Scientist: The target is the sensor histidine kinase TmoS from an Anaerolineae bacterium, possibly a single domain of it.

Target sequence: MAKILIIEDADELRDMMTTLVERMGYEVIVAADGLEGVKMAKSDQPDLIILDLMMPVASGDLTLGYIRSTEGMKDIPVVVVSAHPSARAIAEKLEAYCIEKPFGFPELKKLIDRILQPQVEE

Starting minibinder: DDEDEFDRIERVFERFIRRLKLRLRRNGDENSKVLEKLEERFREYAKSIKDVDEFLDFMFKFIQEIFQ

Here is the predicted structure of the unmutated complex.
Amino acid sequence: MAKILIIEDADELRDMMTTLVERMGYEVIVAADGLEGVKMAKSDQPDLIILDLMMPVASGDLTLGYIRSTEGMKDIPVVVVSAHPSARAIAEKLEAYCIEKPFGFPELKKLIDRILQPQVEE
Amino acid sequence: DDEDEFDRIERVFERFIRRLKLRLRRNGDENSKVLEKLEERFREYAKSIKDVDEFLDFMFKFIQEIFQ
Repeated sequence: MAKILIIEDADELRDMMTTLVERMGYEVIVAADGLEGVKMAKSDQPDLIILDLMMPVASGDLTLGYIRSTEGMKDIPVVVVSAHPSARAIAEKLEAYCIEKPFGFPELKKLIDRILQPQVEE
Repeated sequence: DDEDEFDRIERVFERFIRRLKLRLRRNGDENSKVLEKLEERFREYAKSIKDVDEFLDFMFKFIQEIFQ
């Protein structure tokens, strides 16, 4: 079962995203800030990271930059979720997917499924 | 099963509403009135939904707008 790390500082949004992703059939681990998120990405090796760029403690763009520059986690797929005006540019520069807030459950599900469950030609 | 999913949704909804009430109470009585109407609409919507995913989608969009 694929493991998804959610890095989001807003407790209510983090809880809702956890519920939704678990309903999609994935295991979820969570972090409330970028530093915690990087530690968990390194130790738990998630198959995908959902990252909010607008976090007060450690900015999400710095978190993503660290992930992309660190051996062992630089290739983990990342979905950036953000109302940040520069979110798409940051995502493109650091090879991440981007969904702008507010977005729906179907849009999130479709993107995660596409990344983690691509069509496999046997 | 669907019944277990509705119970889970109800718990998520109650937790969300409780936290929203705490956040909005700091902004005065006008926010309390808006929250009461929102809570009533959520409960009526939950009673009438035929698709759990539709309800989750509504809540998710609403939470994002509140906690951007």

Colleague: Every structure here, and every gain, loss or tie, is computed rather than measured.

Scientist: If the binder carries F to A at position 60 and F to L at position 67, does binding get stronger?

Colleague: Yes, it is predicted to. The starting design has no reliable placement, whereas now, on the binder's third helix, A60 rests against target M16 and L20, and L67 against target L13. Smaller side chains may let the helix settle onto this hydrophobic patch. This candidate becomes the reference.

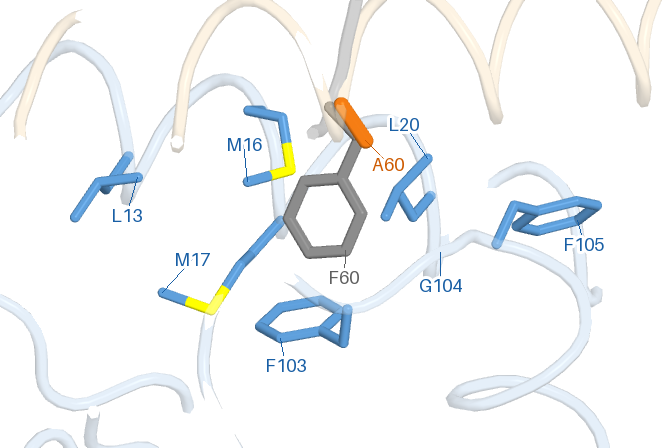
F to A at binder position 60 near target M16 and L20, with the old side chain gray, the new orange and target residues blue. Each close-up shows one of several predicted models, with close polar atoms joined by dashes; a bond that most other predictions lack is treated as absent in the text.

Scientist: What happens with D to N at position 57 and K to Y at position 61?

Colleague: Predicted binding is roughly unchanged, so the reference stays. N57, like the aspartate, hydrogen-bonds to the target's F105 backbone and touches P106. Where lysine meets only target G104, Y61 covers P102 through G104 and hydrogen-bonds to the G104 backbone, without evident benefit.

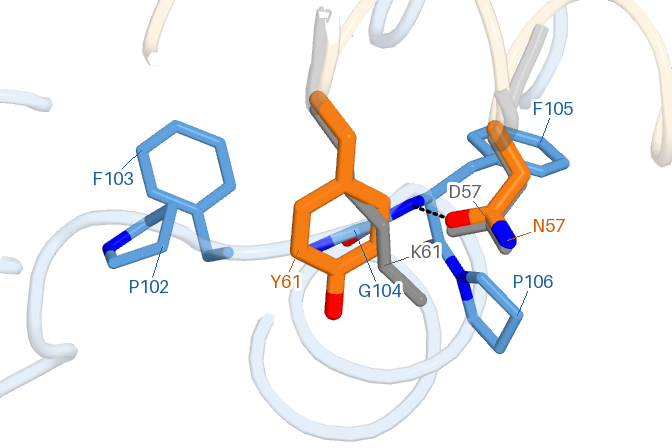
The replacements at positions 57 and 61 beside target P102 through P106.

Scientist: Is the interaction likely to be reinforced by R to K at position 19 and R to A at position 23?

Colleague: No, likely undermined. These first-helix arginines form salt bridges with target D15 and E12, respectively. K19 only grazes E12 and A23 has no lasting contact, so the lost charge pairing probably costs the binder.

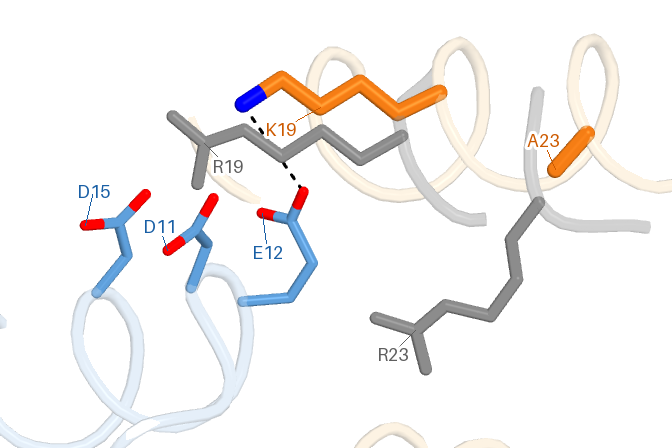
The replacements at positions 19 and 23 near target D11, E12 and D15.

Scientist: Would F to L at position 16 and R to M at position 19 strengthen binding?

Colleague: Yes, in the prediction. L16 extends phenylalanine's contact with target E12 to D15 and M16. M19 trades the salt bridge for packing against target D11 and E12, and binder L20 also reaches E12. Closer packing apparently can outweigh that bridge. Both replacements enter the reference.

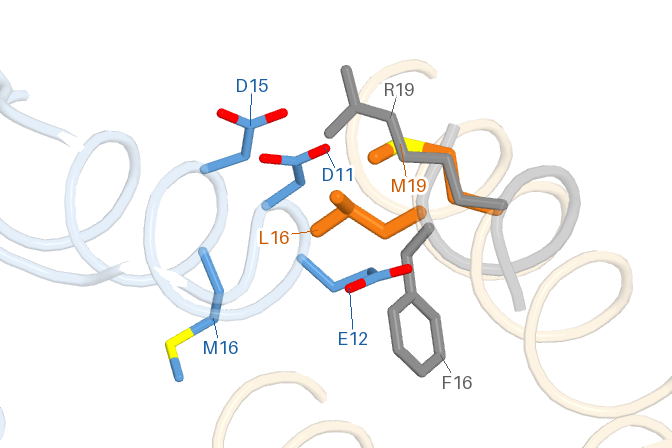
The replacements at positions 16 and 19 near target D11, E12, D15 and M16.

Scientist: What happens with V to F at position 12 and L to F at position 20?

Colleague: Predicted binding gets much weaker. Valine just brushes target T19, while F12 presses against D15, M16 and T19. But F20 keeps little of leucine's contact with target E12, and binder L16 loses target M16. The rings may crowd the first helix.

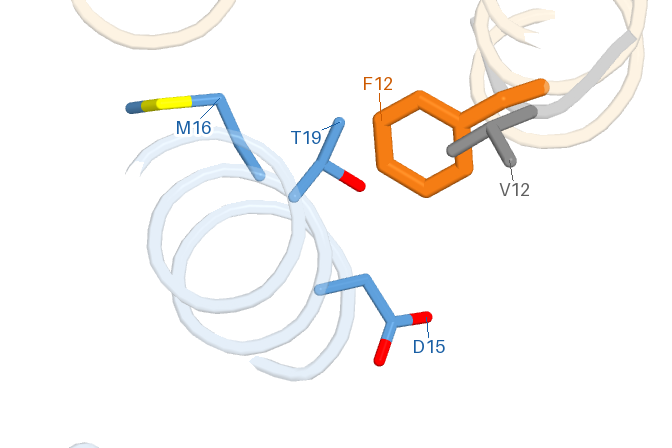
V to F at position 12 near target D15, M16 and T19.

Scientist: Is the interaction likely to be reinforced by Q to R at position 64?

Colleague: No, likely badly undermined. Q64 nestles against target M16, P102 and F103 and hydrogen-bonds to the F103 backbone. With arginine, the binder cannot be placed reliably. A longer, charged side chain presumably does not fit a spot that suits a neutral amide.

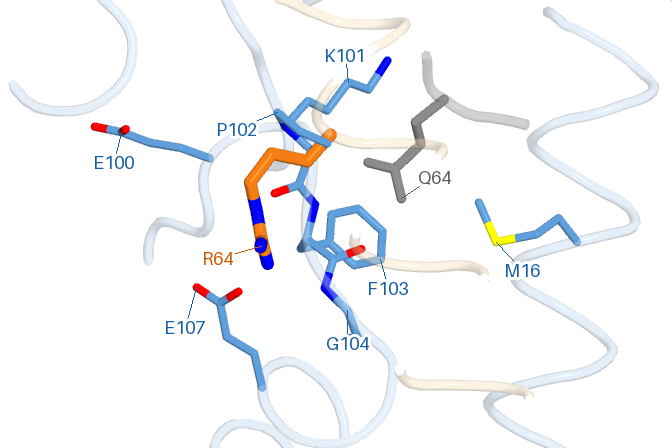
Q to R at position 64, overlaid on the reference pose near target M16, P102 and F103.

Scientist: If the binder carries I to V at position 63, does binding get stronger?

Colleague: Yes, it is expected to. V63 keeps isoleucine's contact with target E12 and adds M16. Binder M59 also reaches M16, although binder L16 leaves target D15. One fewer carbon may let the third helix sit closer. This is the new reference.

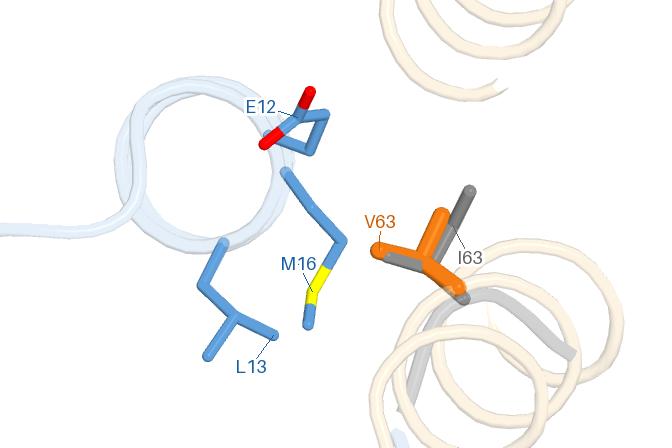
I to V at position 63 near target E12, L13 and M16.

Scientist: What happens with D to N at position 57, K to Y at position 61 and E to N at position 65?

Colleague: Predicted binding improves, and all three are kept. N57 preserves its contacts while removing a negative charge near target E107. Y61 again covers target P102 through G104 with a backbone hydrogen bond. N65 skims target P102, which glutamate misses, and binder V63 gains target L13. The first two made no difference earlier, but the reference has since changed, so N65 cannot take sole credit.

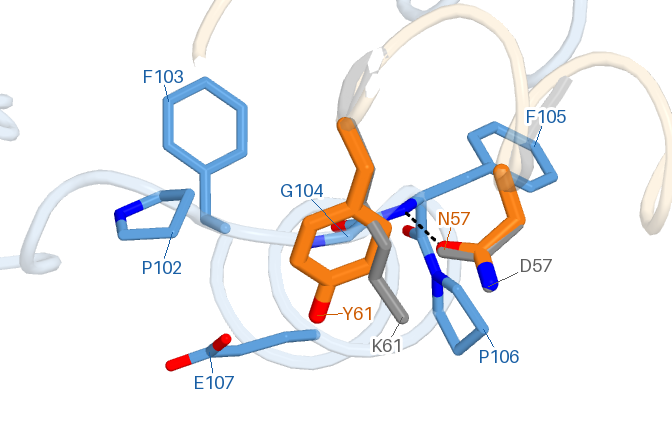
The replacements at positions 57 and 61 beside target P102 through E107.

Scientist: Is the interaction likely to be reinforced by D to E at position 4 and V to D at position 12?

Colleague: No, likely severely undermined. Position 4 stays clear of the target. D12 hydrogen-bonds to target T19 and binder L16 regains target D15, but binder V63 loses target L13. The new bond may not repay partly burying a charge.

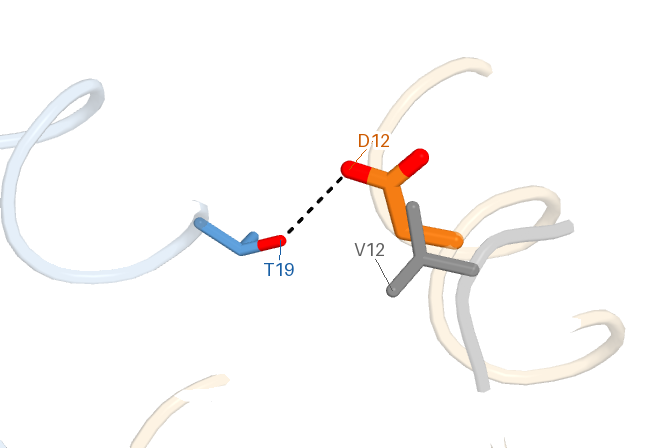
V to D at position 12 beside target T19.

Scientist: Would A to V at position 60 strengthen binding?

Colleague: No, it is predicted to weaken sharply. Alanine sits against target M16; valine meets L20 instead, and the binder shifts. Its V12 and F13 gain contacts, but its M19, L20 and R23 lose packing at target D11 and E12. The branched side chain seems too large here.

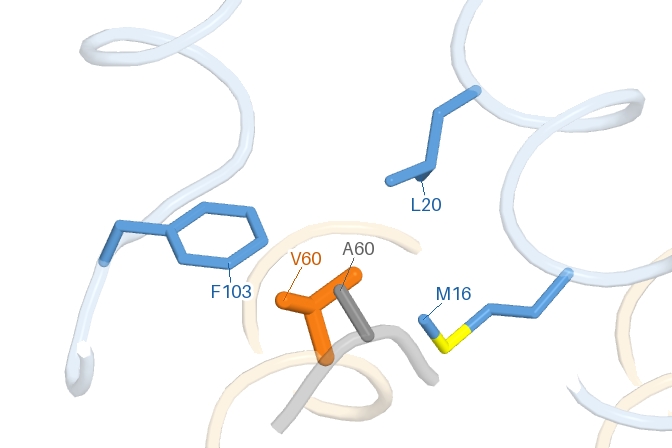
A to V at position 60 near target M16, L20 and F103.

Scientist: What happens with E to S at position 30 and E to I at position 36?

Colleague: Modelled binding gets weaker. Neither second-helix position holds the target, before or after. Binder R8 gains a salt bridge with target E22 and binder V63 loses target L13, but the contacts offer no direct explanation.

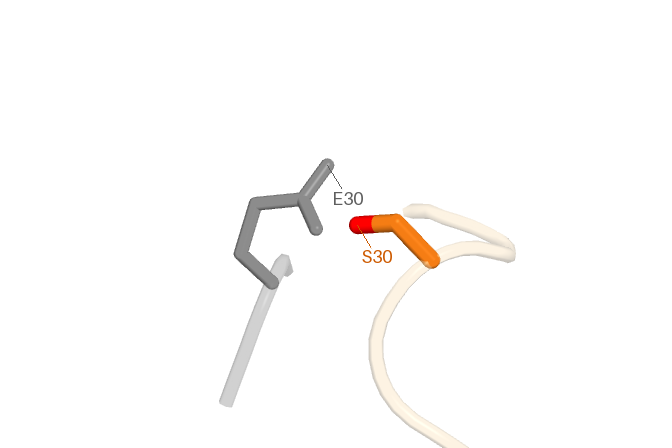
E to S at position 30, with the old binder overlaid on the new pose and no target residue nearby.

Scientist: Is the interaction likely to be reinforced by L to A at position 22 and F to K at position 55?

Colleague: No, likely left as is, and the reference stands. Both positions remain off the interface. Binder R8 pairs with target E22 while binder L16 loses target M16, changes that may offset each other.

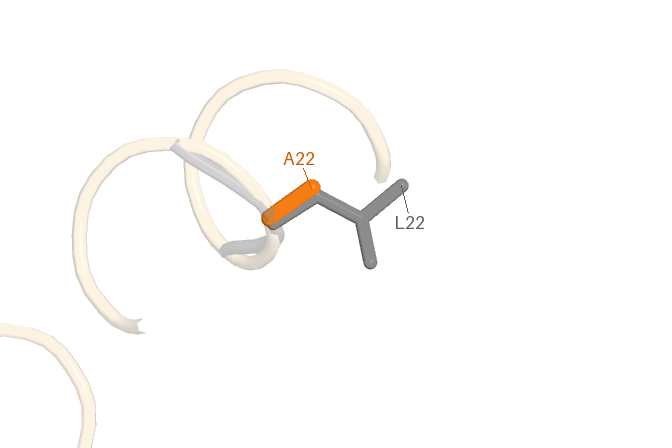
L to A at position 22, with no target residue nearby.

Scientist: If the binder carries I to S at position 9 and A to V at position 60, does binding get stronger?

Colleague: No, it is predicted to weaken. S9, like isoleucine, only grazes target T19. V60 leaves target M16 for L20, F103 and G104. Binder D2 and R8 form salt bridges with target R23 and E22, yet the packing at target D11 and E12 is lost again, suggesting that valine displaces the binder.

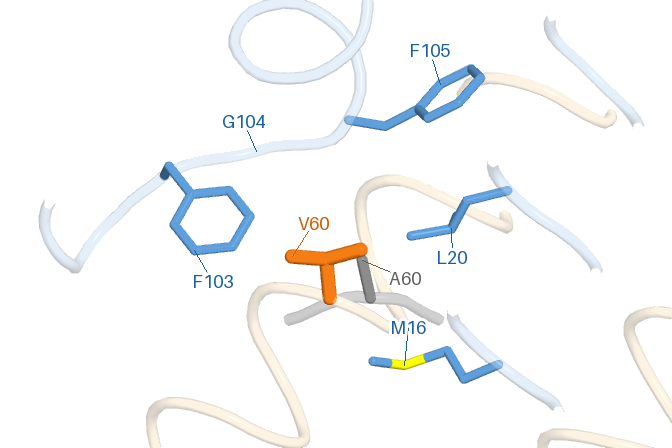
A to V at position 60 near target M16, L20 and F103 through F105.

Scientist: What happens with D to L at position 2 and V to D at position 12?

Colleague: Predicted binding gets far weaker. Position 2 makes no lasting contact either way. D12 again hydrogen-bonds to target T19 while binder V63 loses target L13.

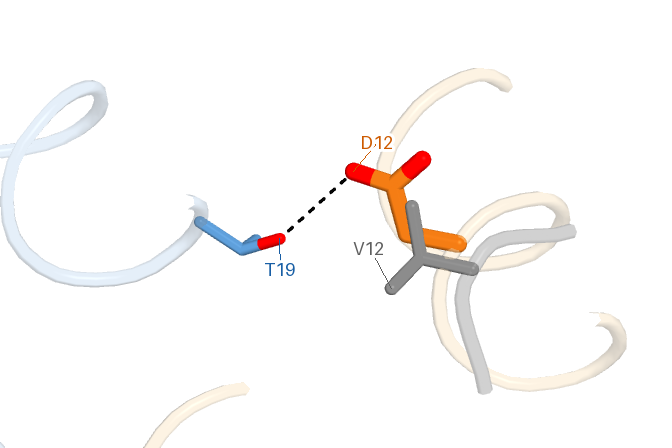
V to D at position 12 beside target T19.

Scientist: Is the interaction likely to be reinforced by E to S at position 14 and I to A at position 17?

Colleague: No, likely greatly undermined. Neither position touches the target, yet binder R23 and V63 lose packing against target E12 and L13. Serine favors helices less than glutamate, and alanine fills less space than isoleucine, so the binder's fold may suffer.

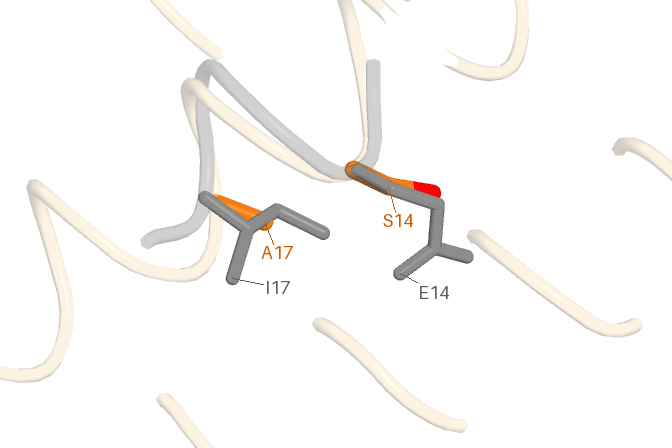
The replacements at positions 14 and 17, with no target residue nearby.

Scientist: Would V to D at position 12 alone strengthen binding?

Colleague: No, it is predicted to weaken. The hydrogen bond to target T19 replaces valine's light touch, and binder V63 loses target L13. So aspartate is costly by itself, perhaps because target D15 nearby is also negative.

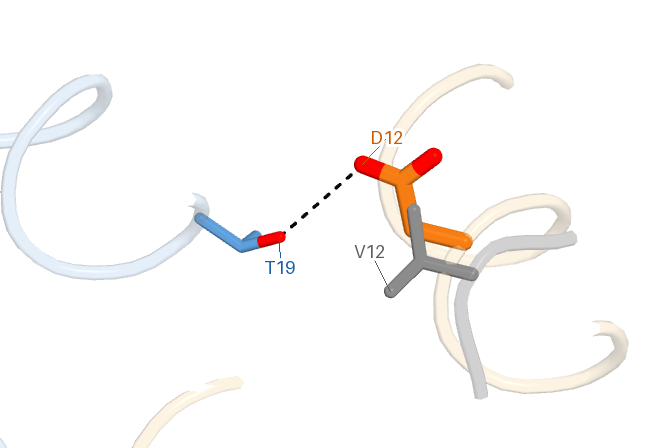
V to D at position 12 beside target T19.

Scientist: What happens with I to A at position 49?

Colleague: Computed binding gets weaker. This loop position never engages the target, though binder V63 loses target L13. Isoleucine may help hold the helices in place, but the contacts do not settle it.

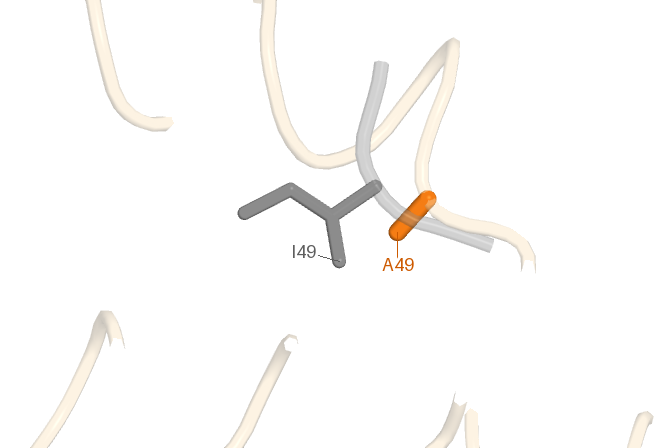
I to A at position 49, with no target residue nearby.

Scientist: Is the interaction likely to be reinforced by V to D at position 12 and K to G at position 33?

Colleague: No, likely heavily undermined. D12 bonds to target T19 and binder V63 loses target L13, as before. Position 33 stays off the interface, but glycine may loosen the second helix, which could explain a larger loss than with aspartate alone.

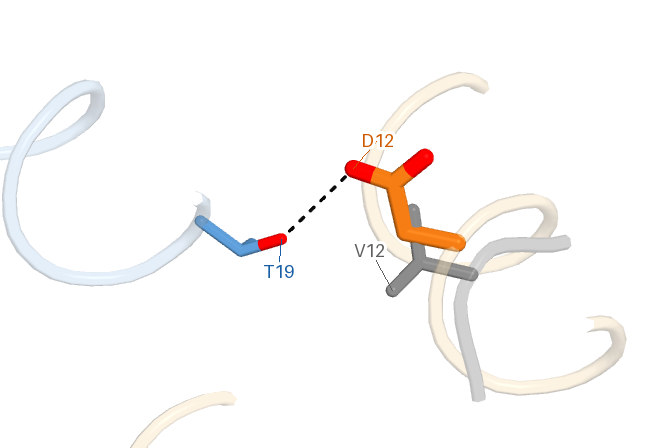
V to D at position 12 beside target T19.

Scientist: Which design comes out best?

Colleague: The reference carrying L16, M19, N57, A60, Y61, V63, N65 and L67. It is predicted to bind far better than the start, with a reliably modelled interface.

Its sequence: DDEDEFDRIERVFERLIRMLKLRLRRNGDENSKVLEKLEERFREYAKSIKDVDEFLNFMAYFVQNILQ

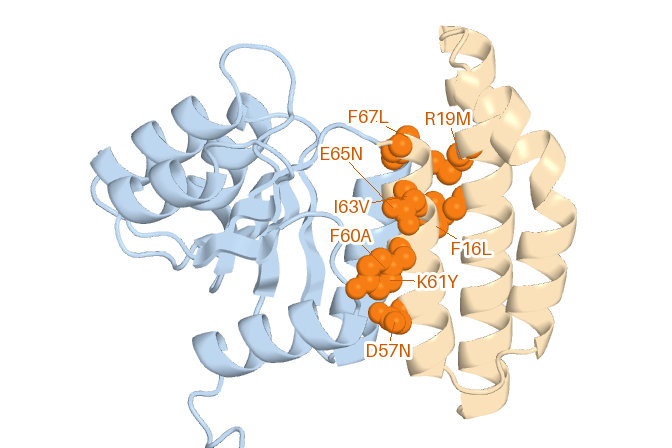
The final complex, with the target pale blue, the binder pale orange and side chains that differ from the start as orange spheres.

Scientist: What does this target want from a binder?

Colleague: The predictions favor nonpolar side chains over its helix around L13, M16 and L20: small A60 and V63, flanked by L56 and M59. The binder's first helix adds L16, M19 and L20 against target E12. Around these, binder R15, R23 and D53 pair with target D15, E12 and R23, respectively. Along target P102 through P106, neutral hydrogen-bonding residues suit the backbone: N57, Y61 and especially Q64.

They disfavor extra bulk at binder position 60, arginine at 64, aspartate at 12, and phenylalanines at 12 and 20 together. They also counsel care in trimming residues such as I49, which can matter without touching the target.